Swapping side chains on a minibinder for a mycobacterial methyltransferase

The surface this binder covered, on a type 12 methyltransferase from Mycobacteriaceae, was part helix and part loop, with aromatic and aliphatic side chains bordered by a few charges. The 68-residue binder laid its first helix mostly along the loops and its second mostly across the helices. All structures and changes in binding described here were predicted, and none was measured.

Target sequence: MDSKGVNYSRTVTVFERKLKLHRHIVGGQWDKIGRLQFDFMVAQGLKPDSTLLDVGCGALRGGVHFVRYLNDGNYYGIDINKGLLKAGKQELRDAGLDKTVHLHRTADFDASGFGVKFDFGIAMSLITHLAANHILYCFAQMRRVMHKQSRFYVTFFEVPELPVPDRGYKQPKAGIVTYFLRDPFHYTREQVEDFARSAGLLPSYIGEWGHPRNQRMLALRPSSDHKFSVRTRLTSN

Starting binder: MTEEELLEIDEKYLKYFEKQLEELEKEMKNEPFSPRMKEIHKRIRKWLRKAIKKLREDIRERKRRLRR

Here is the predicted structure of the unmutated complex.
Amino acid sequence: MDSKGVNYSRTVTVFERKLKLHRHIVGGQWDKIGRLQFDFMVAQGLKPDSTLLDVGCGALRGGVHFVRYLNDGNYYGIDINKGLLKAGKQELRDAGLDKTVHLHRTADFDASGFGVKFDFGIAMSLITHLAANHILYCFAQMRRVMHKQSRFYVTFFEVPELPVPDRGYKQPKAGIVTYFLRDPFHYTREQVEDFARSAGLLPSYIGEWGHPRNQRMLALRPSSDHKFSVRTRLTSN
Amino acid sequence: MTEEELLEIDEKYLKYFEKQLEELEKEMKNEPFSPRMKEIHKRIRKWLRKAIKKLREDIRERKRRLRR
Repeated sequence: MDSKGVNYSRTVTVFERKLKLHRHIVGGQWDKIGRLQFDFMVAQGLKPDSTLLDVGCGALRGGVHFVRYLNDGNYYGIDINKGLLKAGKQELRDAGLDKTVHLHRTADFDASGFGVKFDFGIAMSLITHLAANHILYCFAQMRRVMHKQSRFYVTFFEVPELPVPDRGYKQPKAGIVTYFLRDPFHYTREQVEDFARSAGLLPSYIGEWGHPRNQRMLALRPSSDHKFSVRTRLTSN
Repeated sequence: MTEEELLEIDEKYLKYFEKQLEELEKEMKNEPFSPRMKEIHKRIRKWLRKAIKKLREDIRERKRRLRR
């Protein structure tokens, strides 16, 4: 598995299946999940003048709520799936929202092309589709677009310990089975914290936050260790 | 689960991460990267090597217990 063209078709299929699965949910559940992440981010201090990066923004199910709340031009989203990004633009039009949004298709989680260090970031249900090497890559890319006050948030399926049986781990309350070696992925708390530290991030475990499928929340901020501030070193030469 | 089952699963995890490391190292050798991309790949490699080392230690410990 590599980051070139072969992974595009597999990744597109996963995200398209994810969208179809959510469309089988009663309509209130779809909007409820979008509101949940929005309310969470407001409780973390998201304000209309904040810049927000939505990593794995999909068809903007949560993004519609963010775009409505944020001042014009403050919502940024990245996703590998151009079909979902197009559907997301349609969701904004259908909601009567004409604010400027910044959407970029990327296969490598690189948001540096926006030229912005973001006040907030969110990756809702993204880690659940990523193997460990892709999570490390994603977190390292997040670090590059943070400033000292930045706060990013990611959700993941947690397992209390590894290994688990080959048949997977049945997530409490959710009726979904997760795996260490295949999608949908689960990880221990210690593993996701280690991913963050390895990428120059300082994790803070939030845990339960009311997600209907029992995904857990992890907060990320830039590490104060200057050796992880690669851009500062490169730019000061 | 039994110690034998746990050992078998740990060996699957080790093989998985060894494959990931092999693929990463091939990509690092064959792709021109910016300094930023090189640094990211080095961090991933370090993590994979650490994870593999831990799995190998865990597997040796389980094998030791099974010999008793």

Each round made swaps in the best design so far and was judged against it. Swaps always refer to binder residues.

The first round made Y13F and R43F, and the binder was predicted to hold the target far more loosely. Y13, on the first helix, had rested against the target's P163, F180 and L181, and R43, on the second, against its F228. The variant had no reliable placement, so the cost of losing a hydroxyl could not be separated from that of losing a charge.

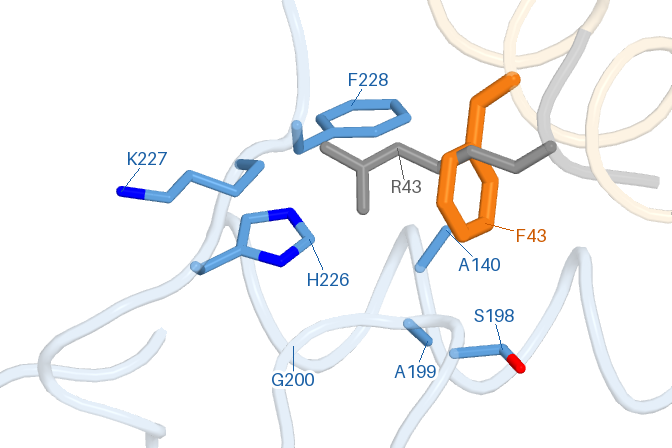
R43F near the target's A140, S198, A199 and F228, with the old side chain gray, the new one orange and target residues blue. Here and below, any dashes link polar atoms that lie close in one sampled model; the discussion ignores those that don't recur across predictions.

For E27G with K50M, the forecast was much poorer binding. E27 had made no lasting contact, but K50 had formed a salt bridge with the target's D194. Methionine could not keep that bridge, and glycine may have loosened the first helix. No convincing complex emerged.

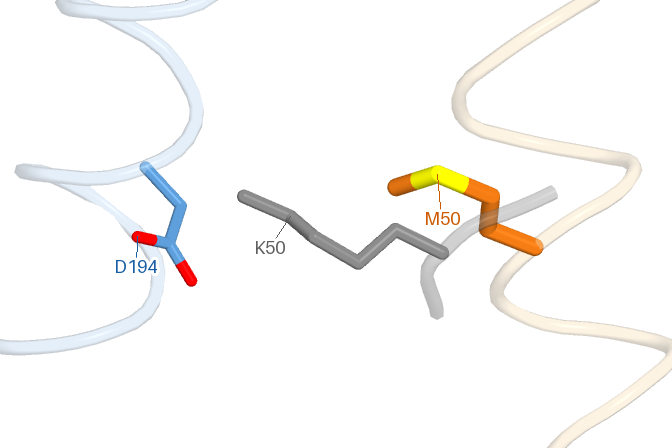
K50M beside the target's D194.

Predicted binding after Y16K and F17L was reduced. These neighbors on the first helix had leaned on the target's L181 and F180, respectively. The variant's position was uncertain, but giving up two rings plausibly thinned the hydrophobic cover over that loop.

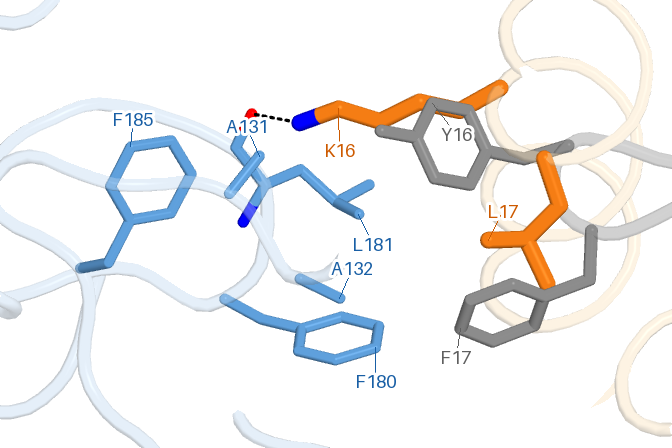
Y16K and F17L near the target's A132, F180, L181 and F185.

The model suggested that K12Y with R43N greatly hindered recognition. Tyrosine could not replace the salt bridge from K12 to the target's D166, and asparagine offered less surface than R43 had laid against the target's F228. Without a dependable pose, either could have been responsible.

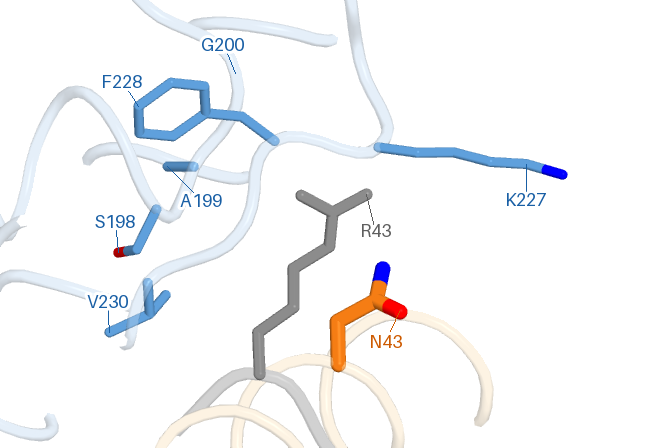
R43N near the target's S198, A199, F228 and V230.

After I9A and K12M, the modelled grip was far weaker, and the binder found no settled position. I9 had touched the target's P163, which alanine would struggle to reach, and methionine again removed the charge facing the target's D166. Both losses fell near the start of the first helix.

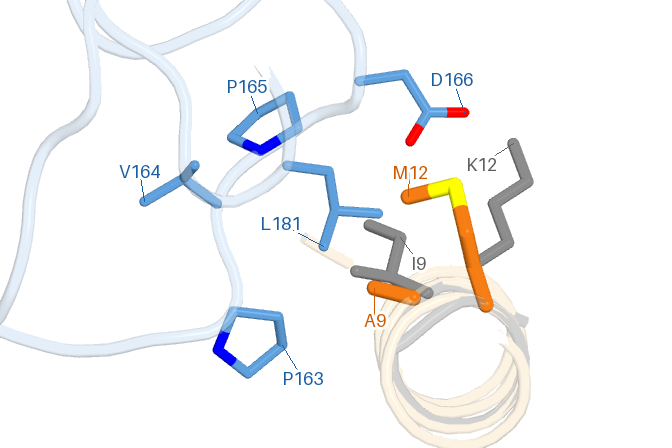
K12M and I9A, laid onto the earlier design's pose, near the target's P163, P165 and D166.

Y13V with R36G came out with much poorer predicted binding. R36 had sat against the target's R144, so removing it might have relieved charge repulsion. However, glycine is a poor helix former, and valine lacked the ring Y13 had spread over the target's loops. The complex was too uncertain to tell these effects apart.

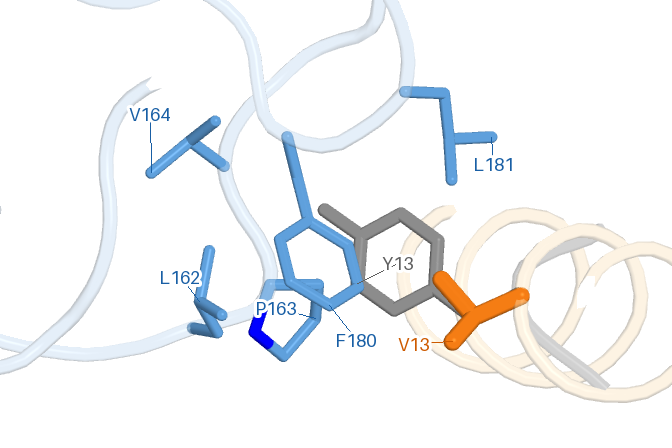
Y13V, laid onto the earlier design's pose, near the target's P163, F180 and L181.

Computed binding fell sharply after R36F and R43Y. Aromatic rings replaced the second-helix arginines that had met the target's R144 and F228. No trustworthy pose resulted, so removing the like charge at binder position 36 had again failed to rescue a pair of swaps.

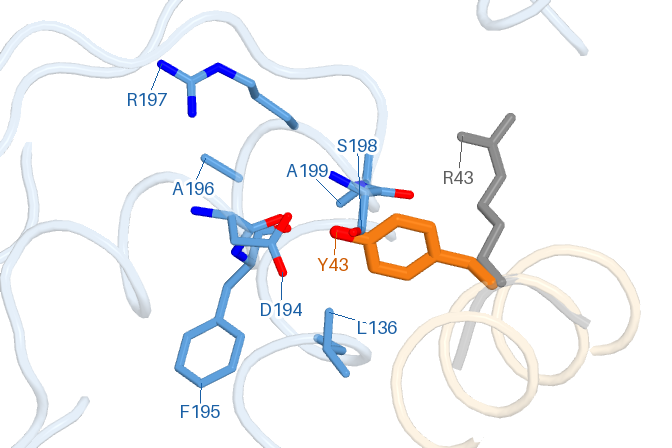
R43Y, laid onto the earlier design's pose, near the target's L136, F195, S198 and A199.

Y16V with I40V was predicted to impair recognition severely. Y16 had covered the target's L181, and I40 had fitted against its Y137 and A140. Shrinking a side chain on each helix may have left gaps at both sites, though the variant could not be placed well enough to check.

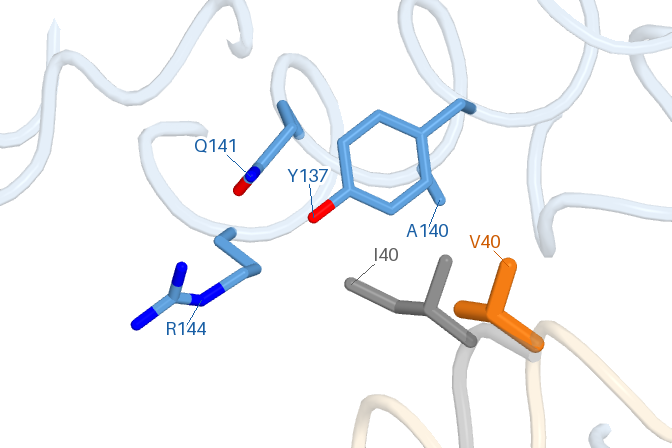
I40V near the target's Y137, A140, Q141 and R144.

With L6Q and Q20E, the binder was expected to hold on far more loosely, and its position was again unresolved. L6 had made a nonpolar contact with the target's P163, and Q20 a hydrogen bond to its N133. The swaps made the former polar and turned the latter into a charged group unable to donate a hydrogen bond. All the rounds to this point had left the starting design in place.

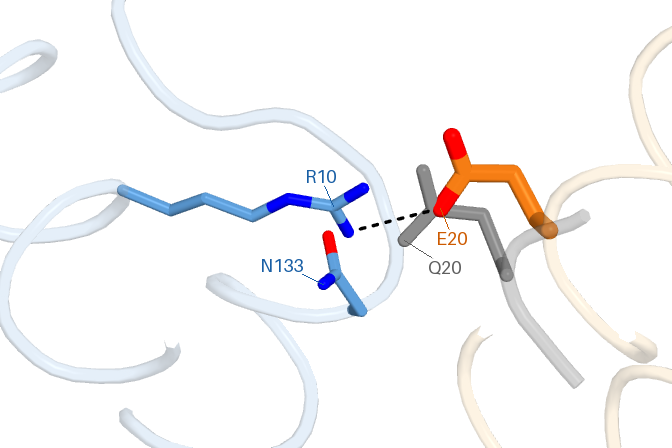
Q20E near the target's R10 and N133.

The verdict on M37K with R43F was greatly improved predicted binding, and both swaps were carried forward. Where R43 had met only the target's F228, phenylalanine also reached L136, A140, S198 and A199, a largely nonpolar patch well suited to a ring. K37 only grazed the target's Y137, on which M37 had rested. The binder shifted, so its M1 and L6 lost their loop contacts, while its Y13 gained a hydrogen bond to the backbone of the target's P163. The new packing made F43 an appealing explanation, but the same swap had fared badly alongside Y13F, so its partner evidently mattered.

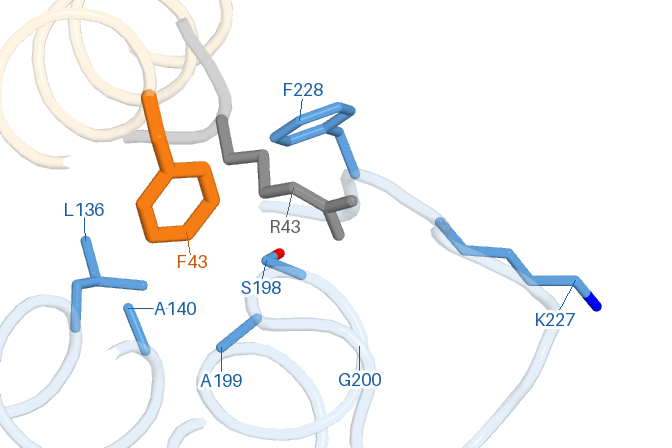
R43F among the target's L136, A140, S198, A199 and F228.

Modelled binding improved after H41L and I44V, and this pair was kept too. Both positions, on the second helix, had been touching the target's Y137. Leucine kept that contact and added the target's Y8, while valine kept it and added N133. The binder's K37 also settled against Y137. Aliphatic side chains seemed to fit well around these tyrosines, although neither swap was tested alone.

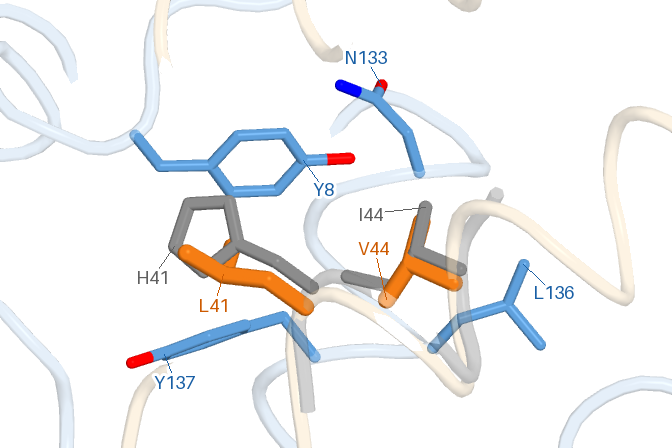
I44V and H41L near the target's Y8, N133, L136 and Y137.

In the model, L24G with F43Y strongly hindered recognition, and the pair was dropped. Glycine gave up L24's contact with the target's Y8. Tyrosine retained the target's F228 but lost L136, A140, S198 and A199 as the binder shifted. Its hydroxyl may have been hard to accommodate in that patch, though the glycine could also have driven the movement.

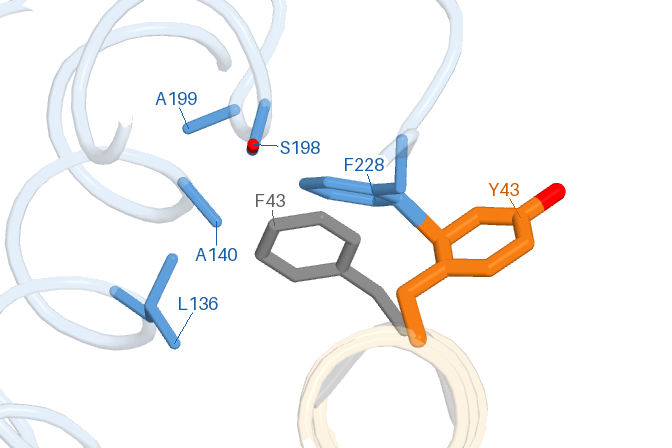
F43Y near the target's L136, A140, S198, A199 and F228.

After Q20N and E27A, the binder was predicted to hold on more tightly, making this the best design so far. The shorter asparagine preserved the hydrogen bond and packing with the target's N133. E27 had by then come to touch the target's Y8 and hydrogen bond to its S9, whereas alanine merely brushed Y8. The pose moved again, bringing the binder's M1, I9 and Y13 onto the target's P165, P163 and L181, respectively, while Y13 lost its backbone hydrogen bond. These mixed changes did not clearly explain the gain.

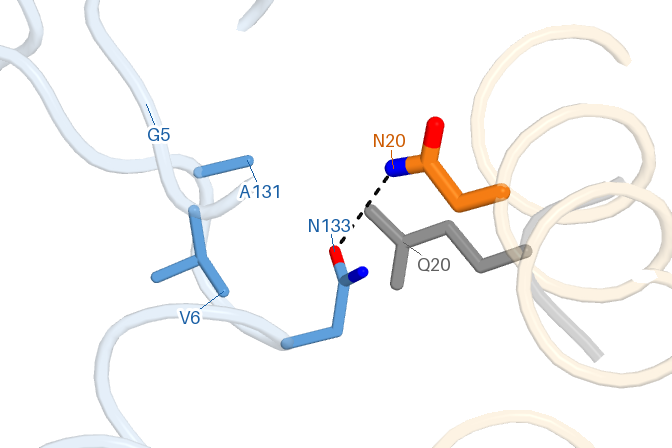
Q20N near the target's V6, A131 and N133.

K12I with Y13F gave much poorer predicted binding and was set aside. K12 had still been paired with the target's D166, and Y13 lay against its F180, L181 and L234. The variant had no credible pose, like every earlier one that altered either position. The charge or the hydroxyl may have helped seat the first helix.

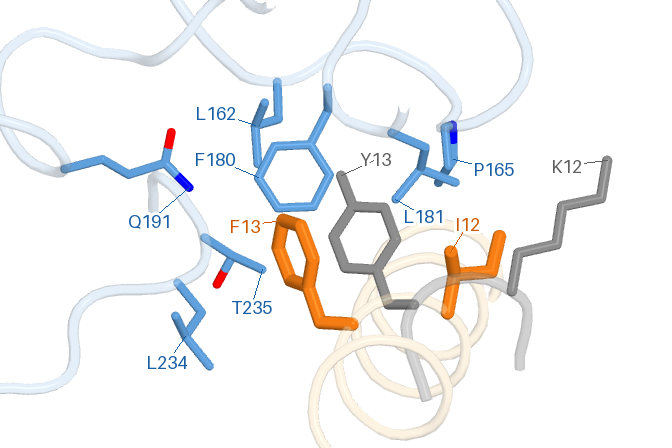
Y13F and K12I near the target's P165, F180, L181 and L234.

Predicted binding declined after F43S and L55F, so neither was kept. Serine made a hydrogen bond to the backbone of the target's S198, but surrendered the ring's packing against L136, S198, A199, F228 and V230. Farther along the second helix, L55 had rested on the target's L234, while phenylalanine scarcely reached its F180. The new hydrogen bond and a few gains on the first helix apparently did not repay the lost packing.

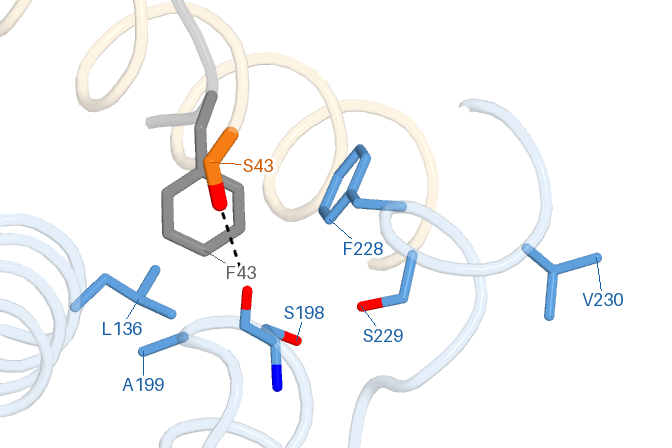
F43S near the target's L136, S198, A199, F228 and V230.

The best design overall carried Q20N, E27A, M37K, H41L, R43F and I44V. It was predicted to bind far better than the start, with a confidently modelled interface.

Final binder: MTEEELLEIDEKYLKYFEKNLEELEKAMKNEPFSPRKKEILKFVRKWLRKAIKKLREDIRERKRRLRR

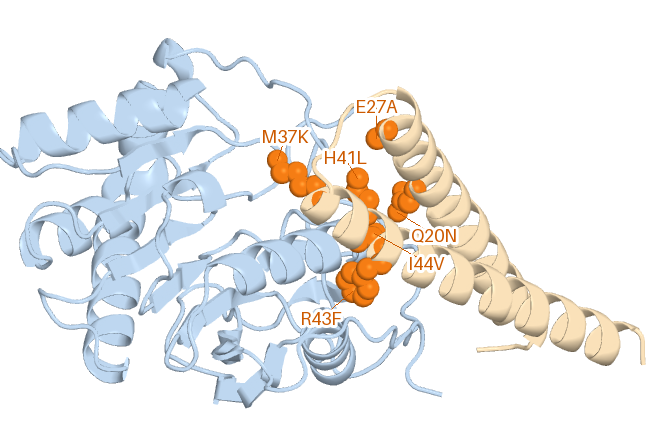
The whole final complex, with the target pale blue, the binder pale orange and the side chains that differ from the start as orange spheres.

The predictions favored a hydrophobic face on the binder's second helix. F43 covered the target's L136, A199, F228 and V230, and W47, never swapped, lay against its A132, L136, F195 and L234. Aliphatic residues at binder positions 40, 41 and 44 surrounded the target's Y137. On the first helix, Y13, Y16 and F17 covered the target's F180 and L181, and I9 and L24 met its P163 and Y8. The favored polar partners were K12 for the target's D166, a short amide at position 20 for its N133, and K37, which ended up forming salt bridges with its D108 and D110.

Because swaps came in pairs, the cautions apply less firmly to any one position. The predictions disfavored removing the charge at binder position 12, replacing the aromatics at 13, 16 and 17, introducing glycine into the helices, and putting a polar or hydroxyl-bearing side chain in place of phenylalanine at 43.